User: The target is large ribosomal subunit protein eL33 from Dictyostelium discoideum: MEKIYSKGVVLGYRRSQATQYPNISLIKIEGVVSREDSTFYLGKKVCLVSKVSKSAKNPTGHKISWGKICKTHGSSGVVQARFARNLPPKAMGAPVRVMLYPSNI

The starting antibody Fv is: VH: EVQLVESGAEVKKPGSSVKVSCKASGDTFSFYIISWVRQAPGQGLEWMGGILPVQDIANYAQKFQGRVTITADESTSTAYMELSSLRSEDTAVYYCARRRSYSDKDFGDPYAGTVWGQGTTVTVSS VL: QSALTQPASVSGSLGQSVTISCTGSSSDVGRLDDASWYQQHPGKAPNLMIYDTNRASGVSNRFSGSKSGNTASLTISGLQAEDEADYYCSSLLDDFTWVFGGGTKLTVL

In silico complex, binder last:
């Protein structure tokens, strides 16, 4: 049947030599191994759920982070995703889900 | 148009469990919060919990923690709410509702596109 | 015992205006940054009317929402008989937690 999402993982923040851009995360998408294949994912939404301290503003202790794939990264199929709010450092290695629907074409 | 169709009315004895289903039309079910809200006769709306199906993450109101289980089957676009150890005060209409998450509002309004099921009456009789 | 407080009932005459208030219990809990309003007729599921200060699709311009501080308001102008219903405000405390006011019964005289 038709897939509605792809699995991925957070690799880290995007960097330049001396600068880290914490609002841009690198995502490895399962089965995407070239820059050509990764272009399909431009504009797609991503989400992950992280655990945070429970509080009045977060009584469940779960936080959903939404981002959008904005750019290809390198030649091995990694992509850049801009998240609405910076991911915490503990999100490195976390699983994400990439929404394949709707198509950007 | 997206619609949510809930399972039929149930009559249960105290101490038993009930499992209500909520089937969504369309393919976008997995990335929305599927929430369960109940309403006892003559009373207001009471949030019970919700699930993000694509991540299989469910959360519950403290009042129901330990008695409620919310699950989702993405292949059938169906969410389930199971409430155990039923009491007479659990007599209510149980609604499912589909909405965006609060944090998704940076990419769209979290309330836009909210859809409610028709409600499932659960009667717990002594 | 809701984090959002509404009057139990309000009434108004045909053709007049009525306003229903919704007040959060504190700025940290029951915050109303994006309060929403639902209309519920007897035996029916709730129906979204207002999200934040915007009318939901297909909702008459007789319905308007506003907010000030920790209070949201629903105003219904030109009252009609079909406006007689229960009205609930709600807010999201986090991605999953959805809170509702206690509801307000609107009677049209």

Structures and binding outcomes here are all predicted, never measured.

Numbering runs sequentially along each chain; binder residues carry HC (heavy) or LC (light), and target residues go unprefixed. The first step pairs HC S103→Y with HC D104→F. The serine hydrogen-bonds to W66 and the I64 backbone, while the aspartate salt-bridges K45 and touches W66. Do these swaps reduce affinity?

Advisor: Yes, predicted affinity falls sharply, and no reliable binding pose emerges. Two bulky rings probably cannot replace those polar bonds, though neither swap can be blamed individually.

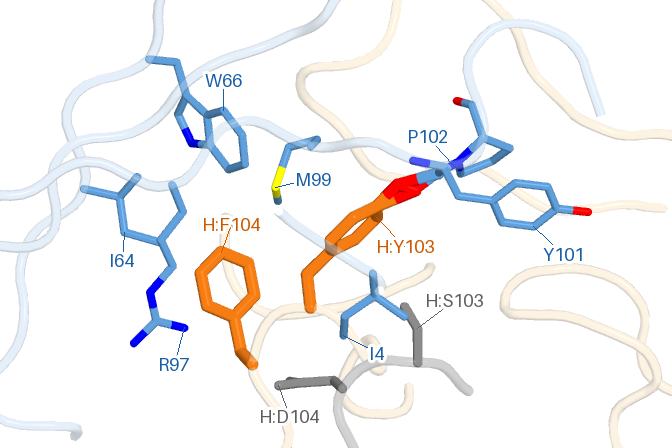
HC S103→Y and HC D104→F with target I4, I64, W66, R97 and M99; old side chains are gray, new ones orange and target residues blue. These views use one predicted model apiece and draw its polar contacts as dashes; the text follows the consensus of the predictions, so the two can differ.

User: HC I57 rests against V49 and H62. Does HC I57→T give the target a stronger partner than the starting design?

Advisor: No, a far weaker one is predicted, with no dependable placement. Threonine is smaller and more polar, so it likely covers V49 poorly.

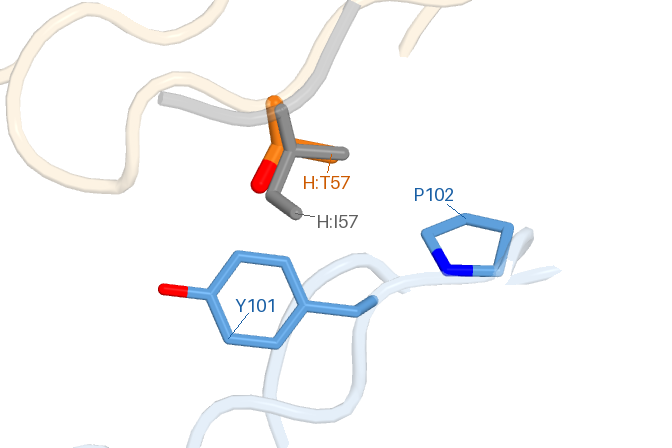
HC I57→T, with target Y101 and P102.

User: LC D95 touches I64 and hydrogen-bonds to its backbone. What does LC D95→Q do to the strength of the complex?

Advisor: It greatly weakens the modelled complex, leaving the pose uncertain. The backbone bond may need aspartate's shorter reach or its charge.

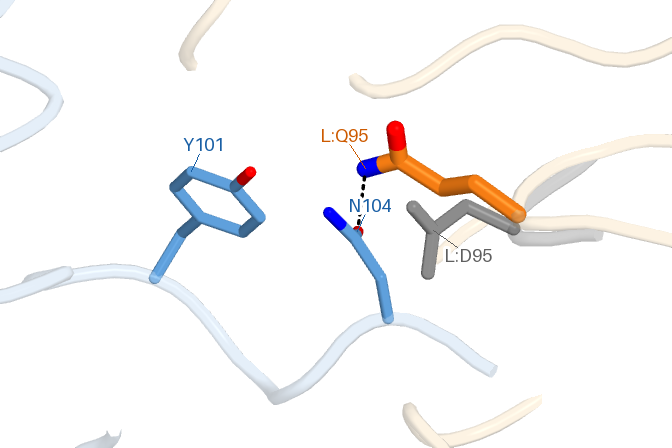
LC D95→Q, with target Y101 and N104.

User: HC S103 bonds to I64 and W66, and LC D28 grazes A56 and K57. Up, down or flat: how does HC S103→L with LC D28→F affect binding?

Advisor: Far down, by prediction, with no trustworthy pose. Leucine cannot make serine's hydrogen bonds, a plausible cause, but the LC swap may also contribute.

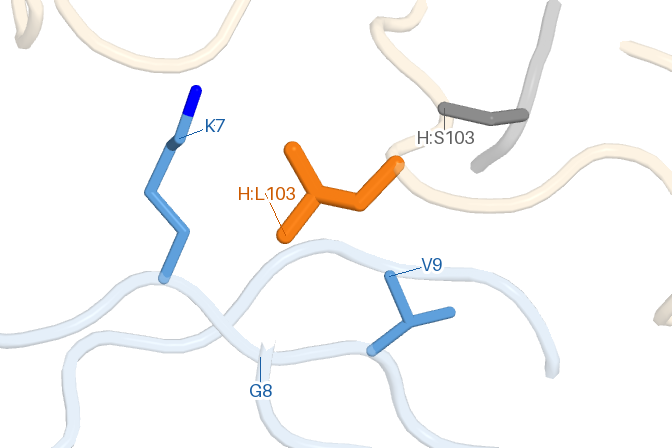
HC S103→L, with target K7, G8 and V9.

User: HC I33 brushes I64, and HC R100 sits near the similarly charged K45. Does HC I33→V with HC R100→D reduce affinity?

Advisor: Yes, expected affinity drops steeply, and the binder's position becomes unclear. An acid near K45 looks favorable on paper, so the contacts do not explain this.

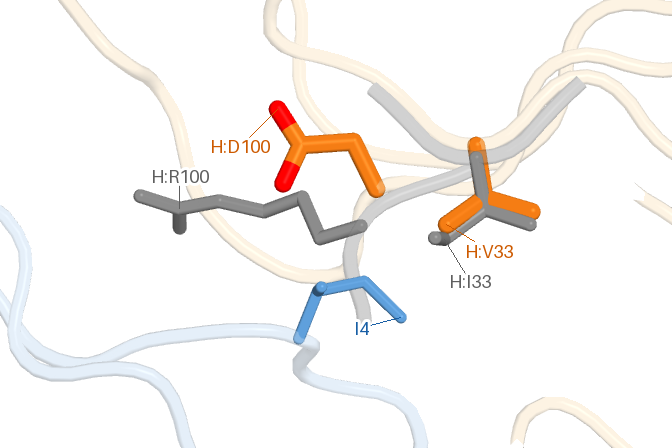
HC I33→V and HC R100→D, with target I4.

User: LC R31 just reaches K57. Does LC R31→W make a stronger partner?

Advisor: No, a weaker one in the prediction. Tryptophan finds no lasting contact. Despite some gains elsewhere, HC F31 loses Y5 and R97, and HC I57 loses H62, suggesting that the ring disturbs the wider fit.

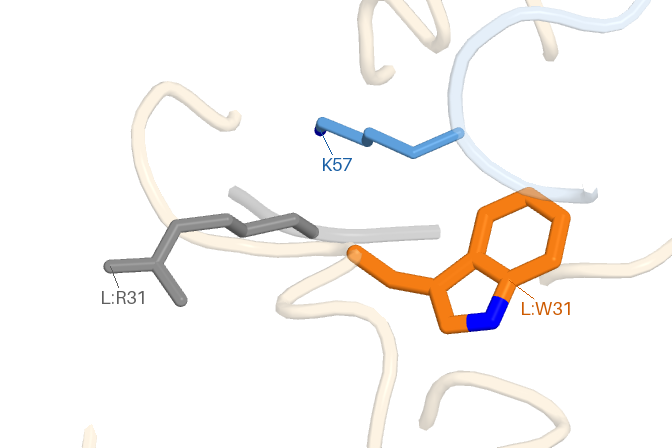
LC R31→W, with target K57.

User: HC Q55 hydrogen-bonds to the C47 backbone and lies against V49 and R97. What does HC Q55→F do to the complex?

Advisor: It strengthens the predicted complex, and this design becomes the current lead. Phenylalanine gives up the hydrogen bond but contacts C47, L48, V49, P95, V96 and R97, while LC R31 settles against K57. Covering this largely hydrophobic strand surface probably outweighs the lost bond.

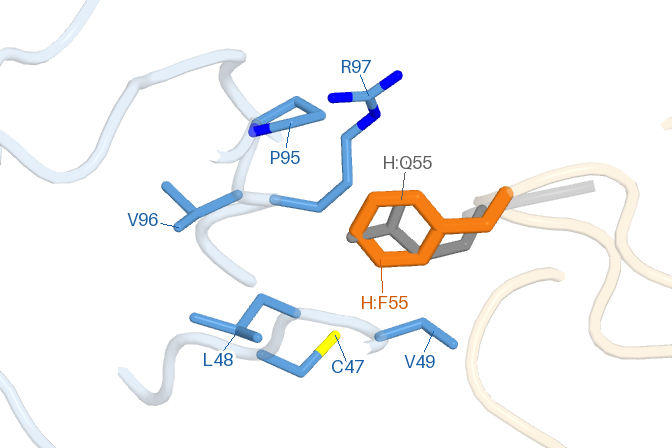
HC Q55→F, with target C47, L48, V49, P95, V96 and R97.

User: HC L52 touches I64, and HC A112 has no consistent contact. Does adding HC L52→F and HC A112→S send binding up, down or flat?

Advisor: Up, as computed, so both join the current lead. HC F52 spans C47, V49, I64 and W66, while HC S112 stays off the target. The larger ring plausibly fills the hydrophobic patch better, although its effect is not isolated.

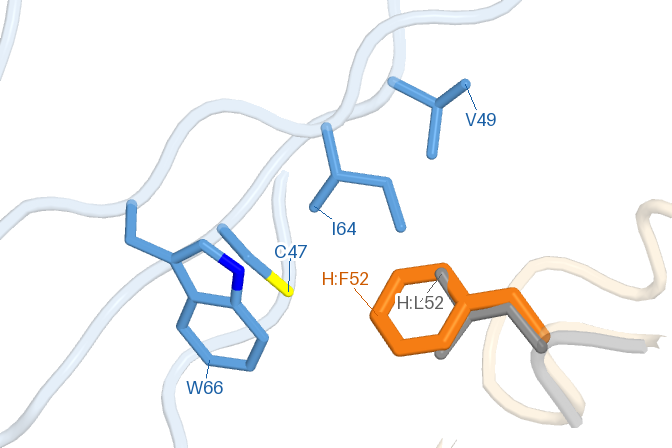
HC L52→F, with target C47, V49, I64 and W66.

User: HC D27 has no stable contact with the target. Does HC D27→V reduce affinity?

Advisor: No, predicted affinity increases, and the current lead takes on this swap. Valine makes no stable contact either, so the contacts leave the gain unexplained.

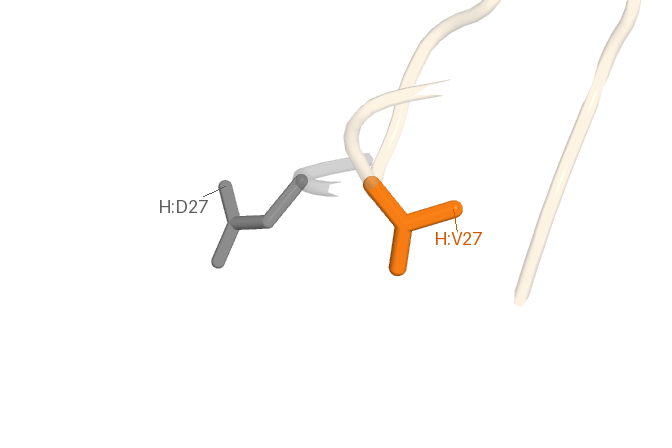
HC D27→V, with no target residue near enough to draw.

User: In the current lead, LC D28 salt-bridges K57, and LC D95 still bonds to the I64 backbone. Do LC D28→Q and LC D95→L make a stronger partner?

Advisor: No, a much weaker one is expected. Glutamine only skims A56 and K57. Leucine contacts V49, H62 and I64, with a backbone-to-backbone bond to H62, but loses the I64 bond. The new packing apparently cannot repay the lost polar interactions.

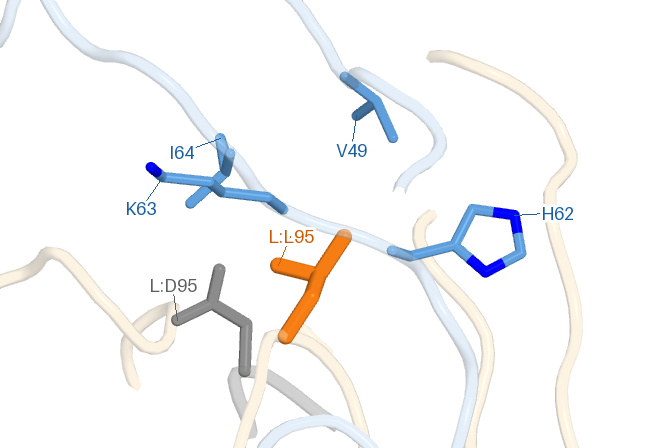
LC D95→L, with target V49, H62, K63 and I64.

User: What does LC D28→Q alone, replacing K57's salt-bridge partner, do to the complex?

Advisor: It weakens the modelled complex severely. Glutamine holds no contact, the pose shifts, and HC F52 loses I64 while HC F55 loses P95. The charge pair likely helps anchor the binder's orientation.

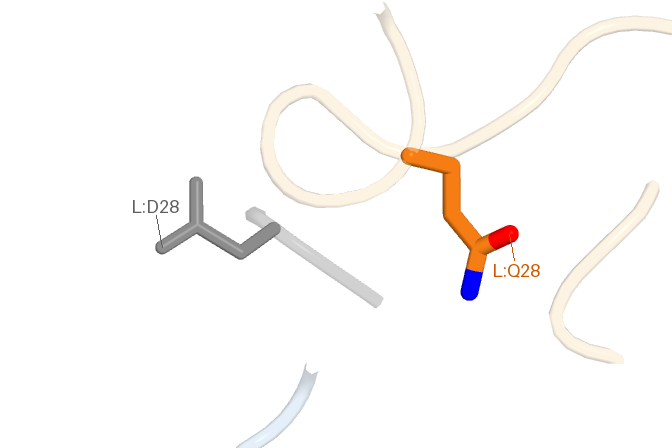
LC D28→Q, with no target residue within drawing range.

User: HC V54 touches Y5 and R97, with a backbone hydrogen bond to R97, and LC D95 holds I64. Up, down or flat for HC V54→Y with LC D95→V?

Advisor: Steeply down in the prediction, without a credible pose. Tyrosine may crowd its site, and valine cannot hydrogen-bond through its side chain; either could be responsible.

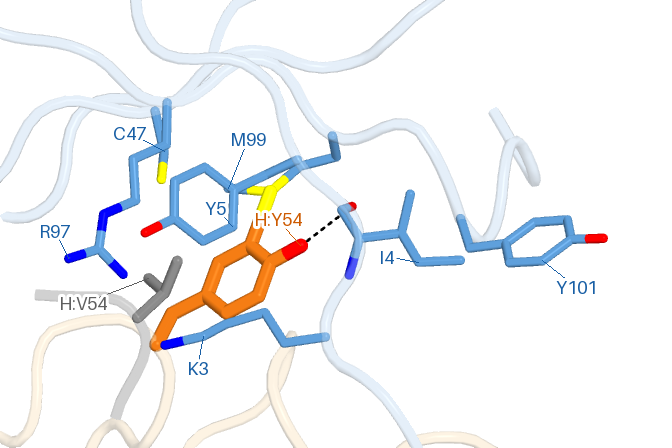
HC V54→Y, with target residues including I4, Y5, C47, R97 and M99.

User: HC R100 now grazes N104, and LC R31 leans on K57. Does HC R100→S with LC R31→G reduce affinity?

Advisor: No, computed affinity seems steady, and the current lead stays. Serine has no regular contact and glycine only brushes K57, while HC I33 and HC S101 pick up I64. Neither arginine appears essential.

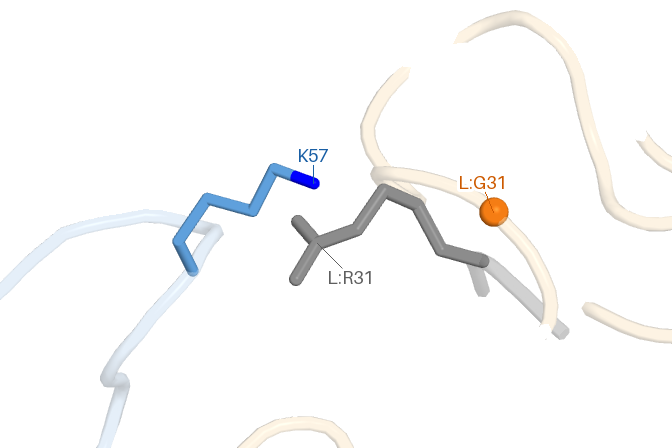
LC R31→G, with target K57.

User: Does HC V54→Y alone, replacing the valine against Y5 and R97, give a stronger partner than the current lead?

Advisor: No, the predicted partner is far weaker. Tyrosine contacts I4, C47, W66 and M99 instead, the R97 bond disappears, and HC F31 loses Y5, C47 and R97. The new ring seems to compete for HC F31's surface.

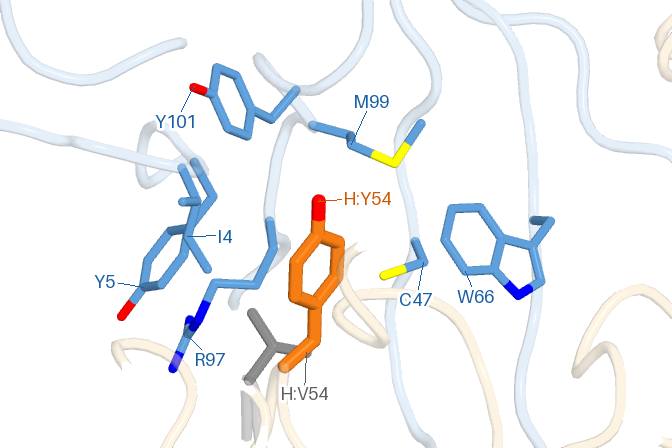
HC V54→Y, with target I4, Y5, C47, W66, R97 and M99.

User: LC D94 lies along N58, P59 and T60, hydrogen-bonding to T60's backbone and side chain. What does LC D94→N do to the complex?

Advisor: Nothing notable to its predicted strength, so the swap is not kept. Asparagine touches N58 and bonds to the K57 backbone instead. This loop seems to accept another small polar partner, though new HC contacts with I4 and I105 may compensate.

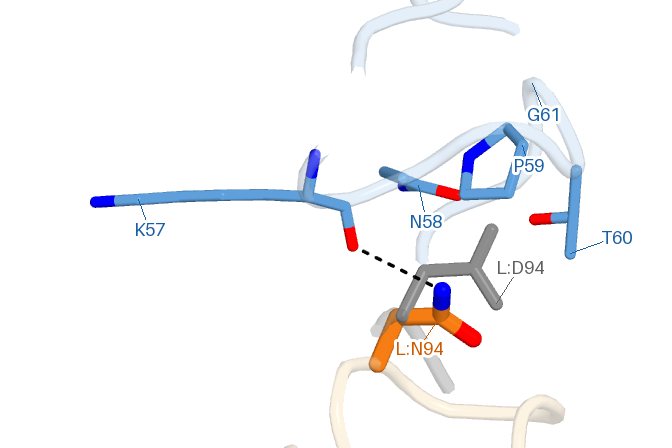
LC D94→N, with target K57 through G61.

User: HC R100 lightly meets N104, and LC A35 has no persistent contact. Up, down or flat for HC R100→S with LC A35→L?

Advisor: Flat, as modelled, leaving the current lead unchanged. Neither new residue engages the target steadily, which fits both positions being peripheral.

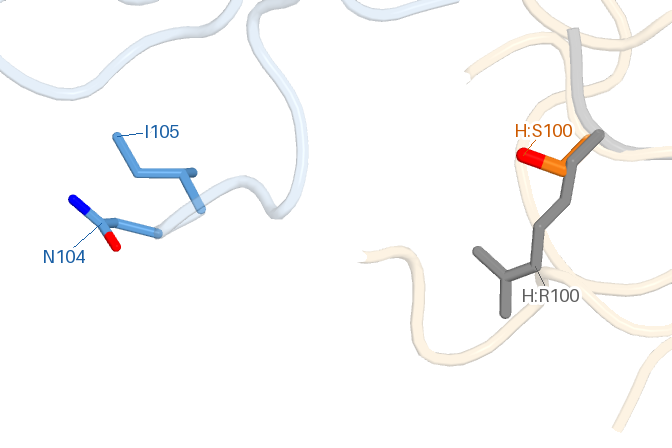
HC R100→S, with target N104 and I105.

User: Does HC V54→L, at the valine touching Y5 and bonded to R97, reduce affinity?

Advisor: Yes, predicted affinity decreases. Leucine still touches both but loses the backbone bond, and HC F31 loses Y5, C47 and W66. As with tyrosine, extra bulk probably displaces that neighboring ring.

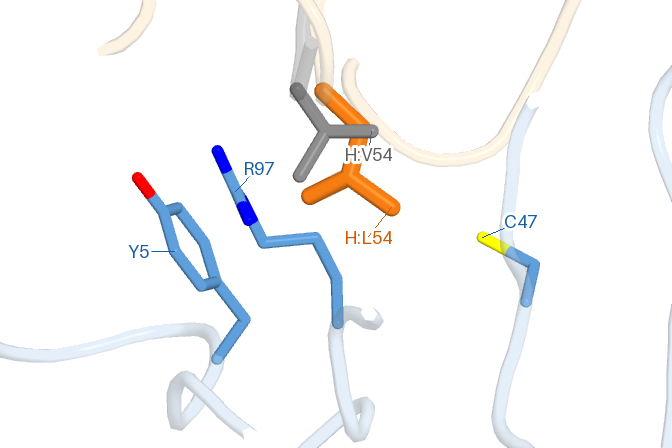
HC V54→L, with target Y5, C47 and R97.

User: Which design is best overall, and what does this target want?

Advisor: The best carries HC D27→V, HC L52→F, HC Q55→F and HC A112→S. It is predicted to bind far better than the start, with a confidently modelled interface.

Its sequence is: VH: EVQLVESGAEVKKPGSSVKVSCKASGVTFSFYIISWVRQAPGQGLEWMGGIFPVFDIANYAQKFQGRVTITADESTSTAYMELSSLRSEDTAVYYCARRRSYSDKDFGDPYSGTVWGQGTTVTVSS VL: QSALTQPASVSGSLGQSVTISCTGSSSDVGRLDDASWYQQHPGKAPNLMIYDTNRASGVSNRFSGSKSGNTASLTISGLQAEDEADYYCSSLLDDFTWVFGGGTKLTVL

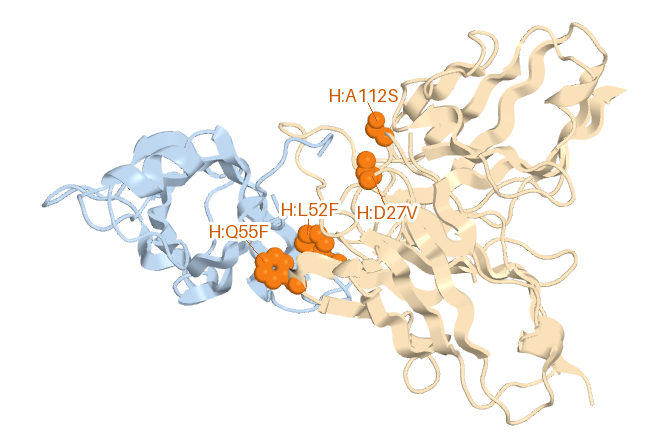
The final complex, with the target pale blue, the binder pale orange and changed side chains as orange spheres.

The predictions favor aromatic coverage of the strand surface around C47, V49, I64, W66 and R97, supplied by HC F31, HC F52, HC F55 and HC F107. Beside these rings, they favor compact HC V54 and hydrophobic HC I57. Valine also beats aspartate at HC 27, for unclear reasons.

The favored polar anchors are LC D28 against K57 and LC D95 at the I64 backbone, while LC 94 accepts aspartate or asparagine. The predictions argue against removing those anchors, enlarging HC 54, or placing threonine at HC 57 or tryptophan at LC 31. Bulky replacements at HC 103 and HC 104 also look risky, though that evidence comes only from paired swaps.